# Mutating a nanobody against glycine cleavage system H protein

The target, glycine cleavage system H protein: MKFTEEHEWLRAEDDVIVVGITEHATTQLGDIVFVELPEVGTTVVKDEEIVVIESVKAASDIMAPIDGEIVEVNTALTDNPGLANDDAIGDGWFFKIKPSDPSQMDGLMDEAAYNKLIS

The starting nanobody, numbered sequentially: QVQLQESGGGLVQAGGSLRLSCAVSGSTSSIKITDWYRQAPGKQRELVASLTVLGRTNYADSVKGRFTITRDNAKNTVYLQMNSLKPEDTAVYYCHAILQRGLLPDSQEEYWGQGTQVTVSS

Modelled complex:
Amino acid sequence: MKFTEEHEWLRAEDDVIVVGITEHATTQLGDIVFVELPEVGTTVVKDEEIVVIESVKAASDIMAPIDGEIVEVNTALTDNPGLANDDAIGDGWFFKIKPSDPSQMDGLMDEAAYNKLIS
Amino acid sequence: QVQLQESGGGLVQAGGSLRLSCAVSGSTSSIKITDWYRQAPGKQRELVASLTVLGRTNYADSVKGRFTITRDNAKNTVYLQMNSLKPEDTAVYYCHAILQRGLLPDSQEEYWGQGTQVTVSS
């Protein structure tokens, strides 16, 4: 599993990457109340704002962690945004991306590096 | 960066209506919340109405049912419709924006307009 400085986690599944936000991020945000997900088929570039989250404390963005195409979104978050809080690393995933350059994964943090970032 | 320009203030009789406008220019994609605040002489600035990027609204109890905040994305303009105005609504009204690009709020920026005077005569 890989991580970003923007508190995203990335897990490889077959030819796609599953993306969500860390438990640290959900703790800092508080209860998530709205999520606006990208359209499937959208091409994205690293650091592009692609998800809007509204919590009780703030409105925020999830950035694209790598270049690629959005191939799936978690529509359960539209009906139950709190799933992102309740199961951040599991069922609370946000989108799946097909990387245009899989080597971008090599530049991301492992868990030890991420744990040092948030300590 | 973002610039905010208020308009639509003025003198109105109690029971009347005004619509305030806040024209927003600059790098607007990072705006997450647009608000109206007001400050009467000798009082603290107070939140009147709030509008999030996804359309959630919140109002001060003193204005609920009388004031409505809306946005026209084509014009990059946020409005405050003020109905059933009272002398107690007399204040300088300020447009306010909160910008945040990242996930956690450690990089928020705030921008204020110059304000527009609303005076409600009894």

All structures and binding outcomes here are computed predictions, not laboratory measurements.

## L103M/L104I

In the binder's CDR3 loop, Leu103 rests against target Ile21 and Leu29, and Leu104 against His7, Ala25, Gln28 and Leu29. What does L103M/L104I do?

It is predicted to destabilize the complex and is dropped. No reliable binding arrangement emerges. Both replacements are hydrophobic, so shape may matter at one or both positions.

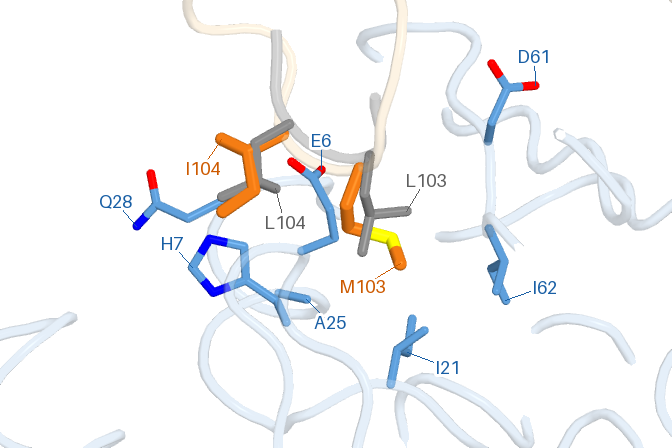
L103M/L104I near target His7, Ile21 and Gln28, with old side chains gray, new ones orange and target residues blue. Only one of the repeated predictions is pictured each time, with dashes for its possible hydrogen bonds; the discussion ignores those that don't recur across predictions.

## Q108Y

Binder Gln108 only grazes target Ala58. How does Q108Y fare?

The prediction is a less stable complex, so glutamine stays. The binder cannot be placed with confidence, and so faint an original contact does not explain why.

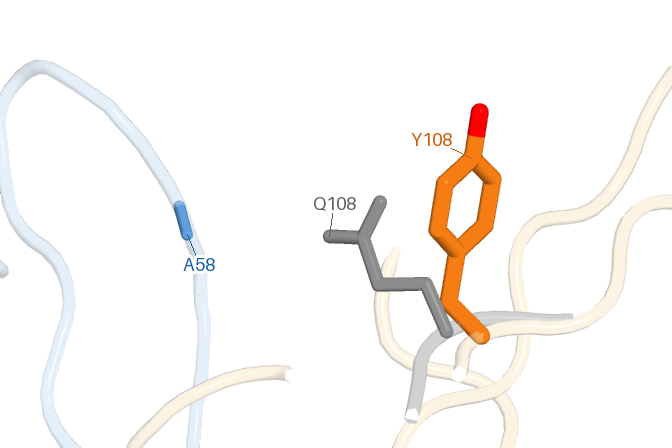
Q108Y beside target Ala58.

## V53I

In CDR2, binder Val53 brushes target Val52, Glu54 and Ala59. What comes of V53I?

Predicted stability is essentially unchanged, and valine is retained. Isoleucine still skims target Val52 and Glu54, suggesting that its extra carbon finds little to grip.

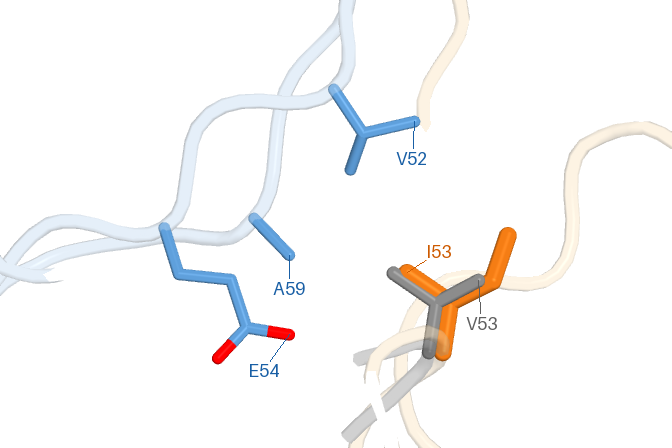
V53I near target Val52, Glu54 and Ala59.

## L54P/G55S

Binder Leu54 lies against target Phe34, Glu36, Val52 and Glu54. Its backbone hydrogen-bonds to that Glu54, which binder Gly55 lightly touches. What happens with L54P/G55S?

The pair is predicted to destabilize the complex and is set aside. The new contacts are uncertain. Proline lacks a backbone NH to donate, and serine may restrict a turn that glycine allows.

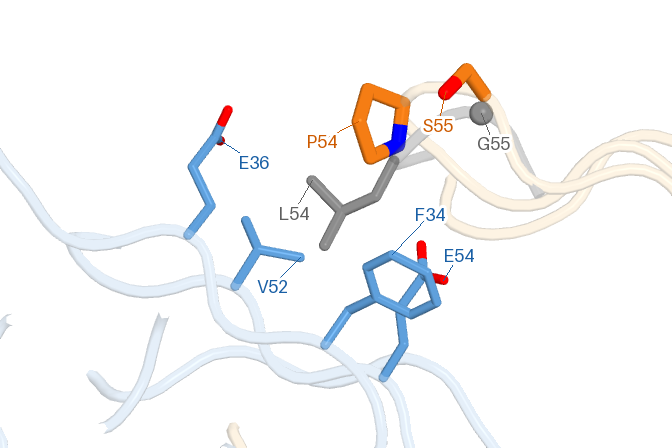
L54P/G55S overlaid on the earlier pose, near target Phe34, Glu36, Val52 and Glu54.

## L104E/E109N

Binder Leu104 contacts target His7, Ala25, Gln28 and Leu29, while binder Glu109 has no lasting partner on the target. Where does L104E/E109N lead?

This design is predicted to stabilize the complex and becomes the best design so far. Glu104 trades leucine's packing for a hydrogen bond to target His7. The backbone of binder Leu103 gains a bond to target Glu6, while several CDR3 bonds to target Ser60 and Asp61 disappear. A polar anchor may reseat the loop, though E109N could also contribute.

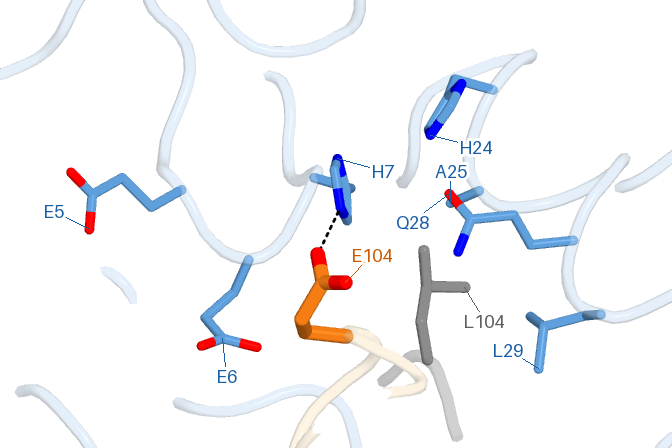
L104E among target Glu6, His7, Ala25, Gln28 and Leu29.

## S29R

In CDR1, binder Ser29 just reaches target Glu49. What is the effect of S29R?

Strong destabilization is predicted, and serine stays. No dependable pose results. Although arginine would complement the acidic surface, it may be too bulky here.

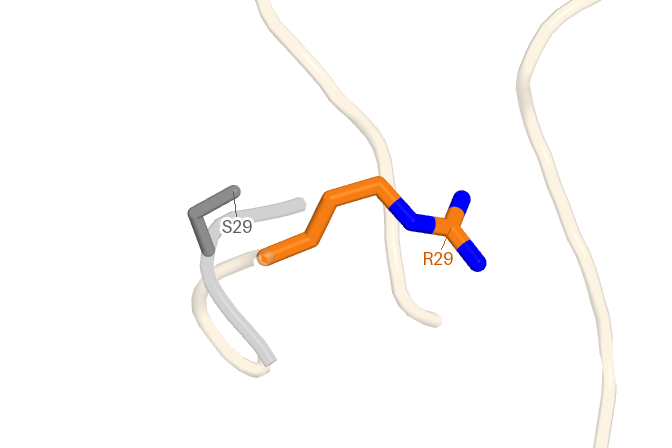
S29R overlaid on the earlier pose, with no target residue close enough to draw.

## L54V

Binder Leu54 still touches target Phe34, Glu36, Val52 and Glu54. How does L54V compare?

Valine is predicted to destabilize the complex and is not kept. It packs against target Phe34 and Val52 but loses the other contacts, including the backbone hydrogen bond to Glu54. Branching close to the backbone may disturb that bond.

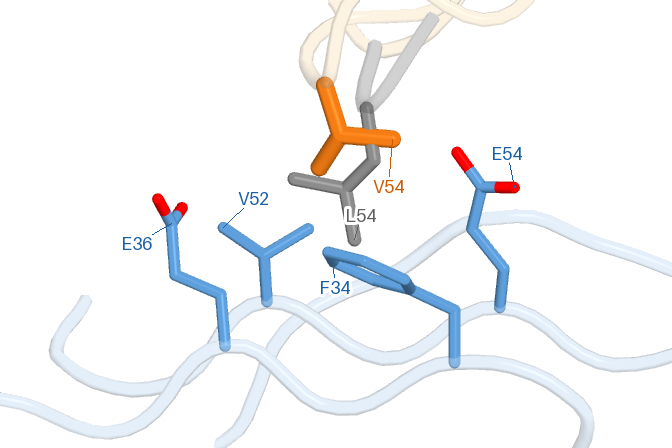
L54V facing target Phe34, Glu36, Val52 and Glu54.

## V53I/R101S

The backbone of binder Val53 now bonds to target Glu54. Binder Arg101 forms a salt bridge with target Glu49, bonds to Asp47's backbone and leans on Met63. What follows from V53I/R101S?

The complex is predicted to be greatly destabilized, and both mutations are discarded. The binder has no clear placement. Losing arginine's charge and reach is the likelier cause, since V53I alone makes little difference in the starting design.

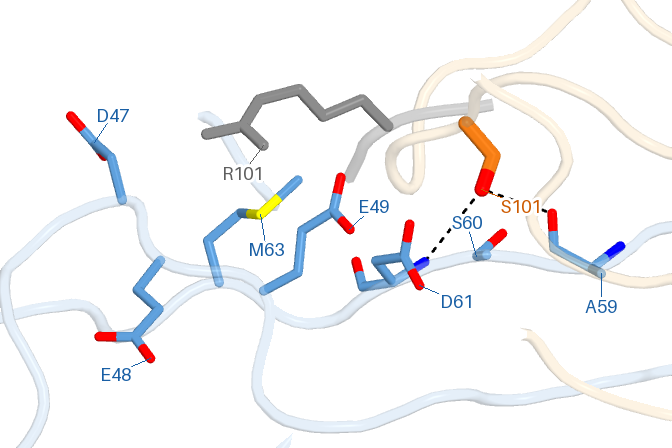
R101S near target Asp47, Glu49 and Met63.

## L54P/R56K

Binder Leu54 and Arg56 both touch target Phe34. Arg56 also forms a salt bridge with target Glu54 and bonds to Ser55's backbone. What about L54P/R56K?

This pair is predicted to destabilize the complex severely and is dropped. Its contacts cannot be assigned reliably. Lysine keeps the charge but lacks arginine's broad hydrogen-bonding group, and proline may disrupt the backbone bond to target Glu54. Either could be responsible.

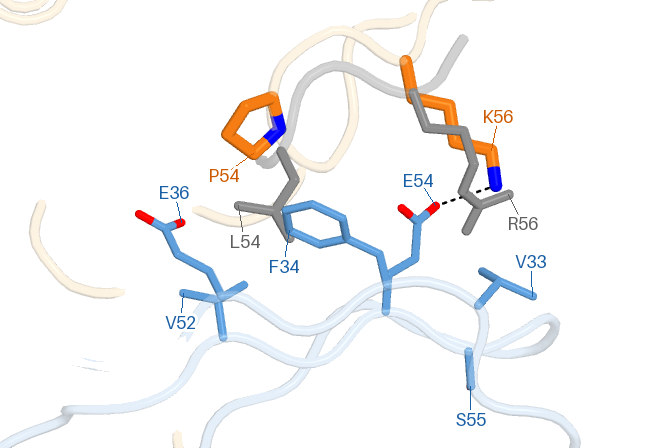
L54P/R56K near target Val33, Phe34, Glu54 and Ser55.

## L54Y/L103T

Binder Leu54 sits on the target patch around Phe34, while binder Leu103 nestles against target His7, Ile21 and Leu29. How does the complex respond to L54Y/L103T?

A large destabilization is predicted, so both leucines remain. No trustworthy pose is found. Tyrosine may crowd its site, or threonine may be too short and polar for the hydrophobic patch.

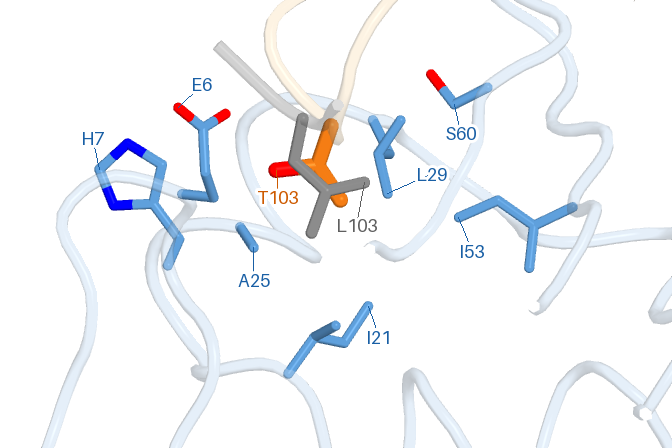
L103T among target His7, Ile21 and Leu29.

## L54S

Binder Leu54 spans target Phe34, Glu36, Val52 and Glu54. What does L54S bring?

Serine is predicted to stabilize the complex and joins the best design so far. It keeps the contact with target Phe34 and the backbone bond to Glu54, and adds a side-chain hydrogen bond to that glutamate. Given valine's result, bonding to target Glu54 seems more valuable than hydrophobic bulk.

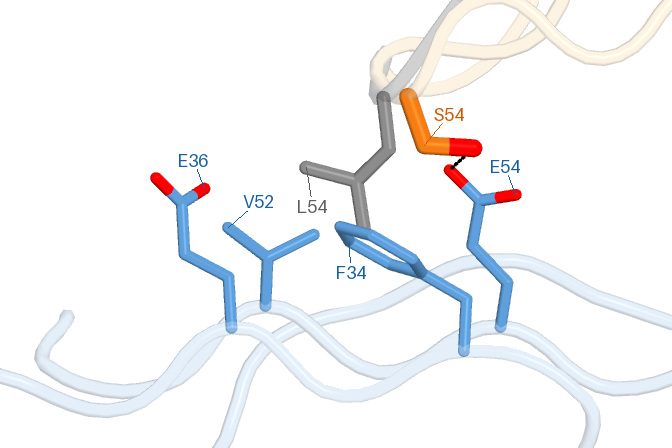
L54S beside target Phe34, Glu36, Val52 and Glu54.

## V53I/E104L

Binder Val53 grazes target Val52 and Glu54, and binder Glu104 hydrogen-bonds to target His7. What results from V53I/E104L?

The design is predicted to destabilize the complex substantially and is set aside. Ile53 makes the same faint contacts, while Leu104 packs against target His7, Gln28 and Leu29. CDR3 regains its starting backbone bonds to target Ser60 and Asp61, which apparently cannot replace the bond to His7.

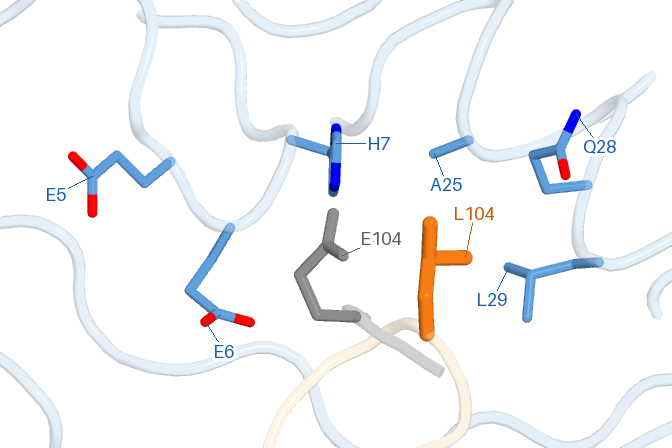
E104L near target His7, Gln28 and Leu29.

## L99E/P105L

Binder Leu99 makes no persistent target contact, and binder Pro105 rests on target Gln28. How does L99E/P105L turn out?

A more stable complex is predicted, making this the best design so far. Leu105 reaches both target Gln28 and Leu29, while Glu99 has no steady target partner. Better coverage of the target helix is a plausible reason, although neither mutation is tested alone.

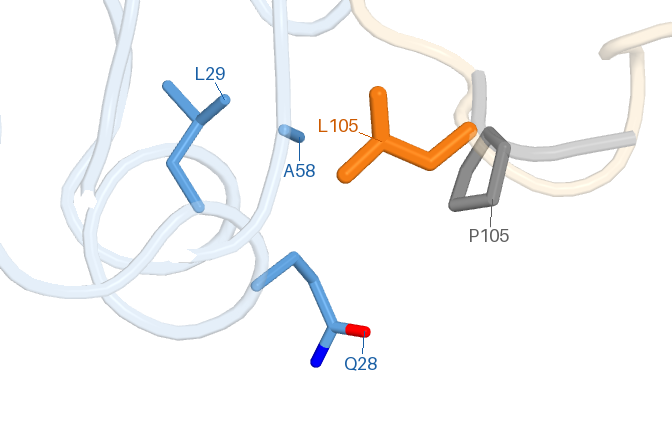
P105L near target Gln28, Leu29 and Ala58.

## S30D

Binder Ser30 hydrogen-bonds to target Glu49. What does S30D do?

Predicted stability holds about level, and serine is kept. Aspartate sits near the like charges of target Glu49 and Asp61, so the contacts do not explain this tolerance.

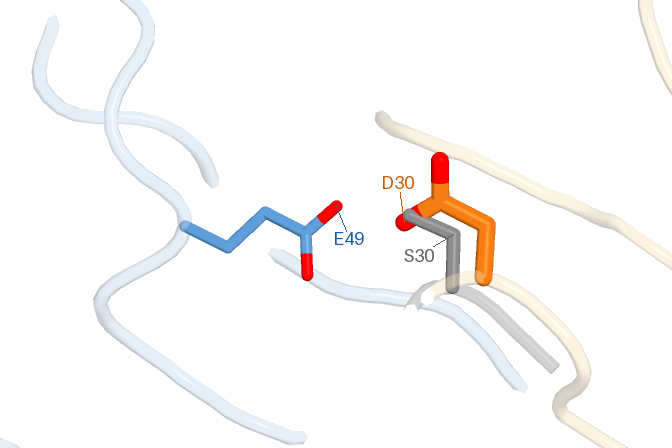
S30D beside target Glu49.

## E104L/L105P

Binder Glu104 bonds to target His7 and, through its backbone, Glu6. Binder Leu105 covers target Gln28 and Leu29. What happens with E104L/L105P?

Restoring these starting residues is predicted to destabilize the complex sharply, and neither is adopted. Leu104 recovers its original packing, but its position loses both hydrogen bonds, and Pro105 makes no lasting contact. The loop seems to sit better with a polar anchor followed by leucine.

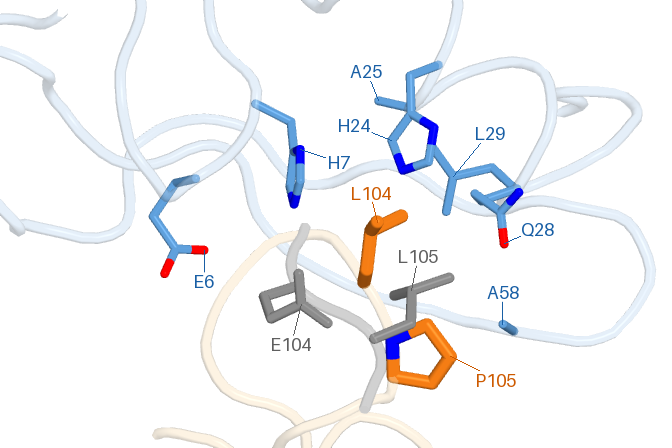
E104L/L105P near target Glu6, His7, Gln28 and Leu29.

## S54V/E104L

Binder Ser54 hydrogen-bonds to target Glu54, and binder Glu104 to target Glu6 and His7. How does S54V/E104L fare?

It is predicted to destabilize the complex greatly and is rejected. The binding arrangement is unresolved, plausibly because two separate loops each lose a hydrogen-bonding side chain.

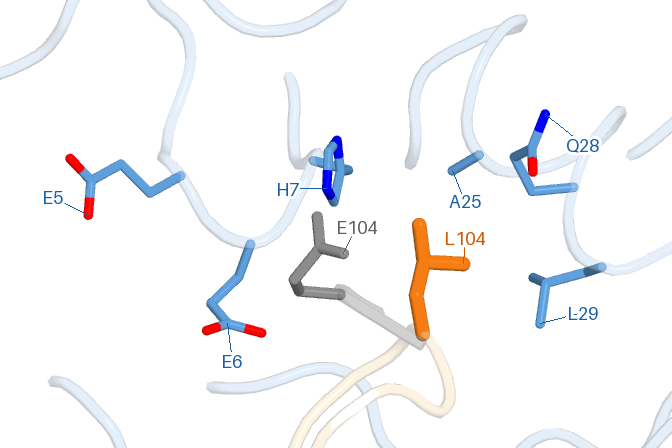
E104L among target Glu6, His7, Gln28 and Leu29.

## T52D

Binder Thr52 touches and hydrogen-bonds to target Glu54. What is the effect of T52D?

The prediction is a much less stable complex, so threonine stays. No convincing pose emerges. Aspartate replaces a hydrogen-bond donor with a negative charge that probably repels the target glutamate.

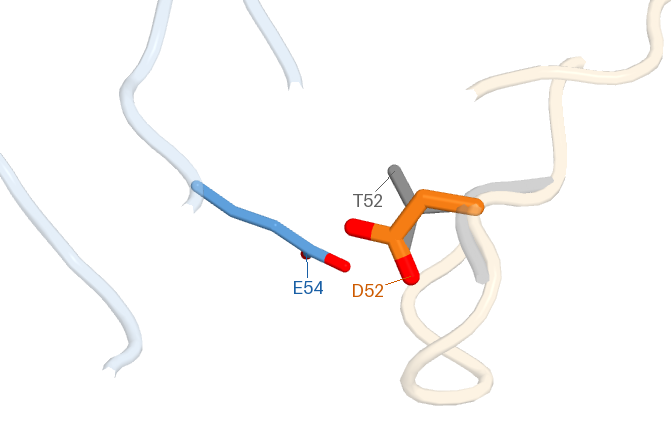
T52D overlaid on the earlier pose, beside target Glu54.

## L54S/L99E/L104E/P105L/E109N

The best design overall carries these mutations: QVQLQESGGGLVQAGGSLRLSCAVSGSTSSIKITDWYRQAPGKQRELVASLTVSGRTNYADSVKGRFTITRDNAKNTVYLQMNSLKPEDTAVYYCHAIEQRGLELDSQNEYWGQGTQVTVSS

Its complex is predicted to be far more stable than the starting one, with a confidently modelled interface.

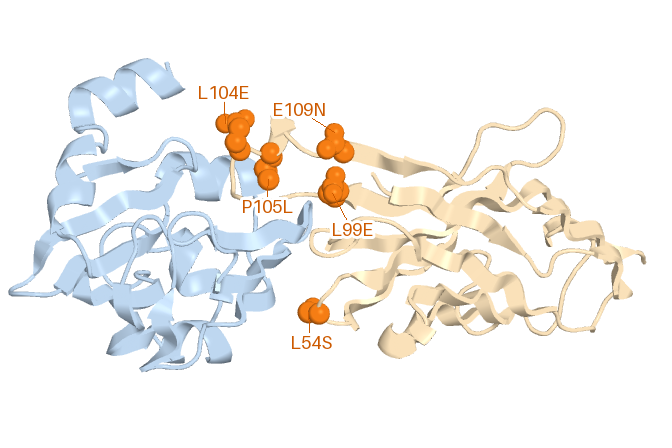
The final complex, with the target pale blue, the binder pale orange and the mutated side chains as orange spheres.

What does this target want from a binder?

The predictions favor hydrogen-bond donors and positive charges facing its acidic residues. Binder Thr52, Ser54 and Arg56 surround target Glu54, while binder Lys32 and Arg101 engage the patch at target Glu49 and Asp61. In CDR3, they favor leucine at 103 against target Ile21 and Leu29, glutamate at 104 for target His7, and leucine at 105 against target Gln28 and Leu29, although these preferences come from paired mutations.

They disfavor aspartate at binder position 52, valine at 54, arginine at 29 and tyrosine at 108. Combinations that put proline at 54, restore leucine at 104, or replace binder Arg56, Arg101 or Leu103 are also predicted to destabilize the complex.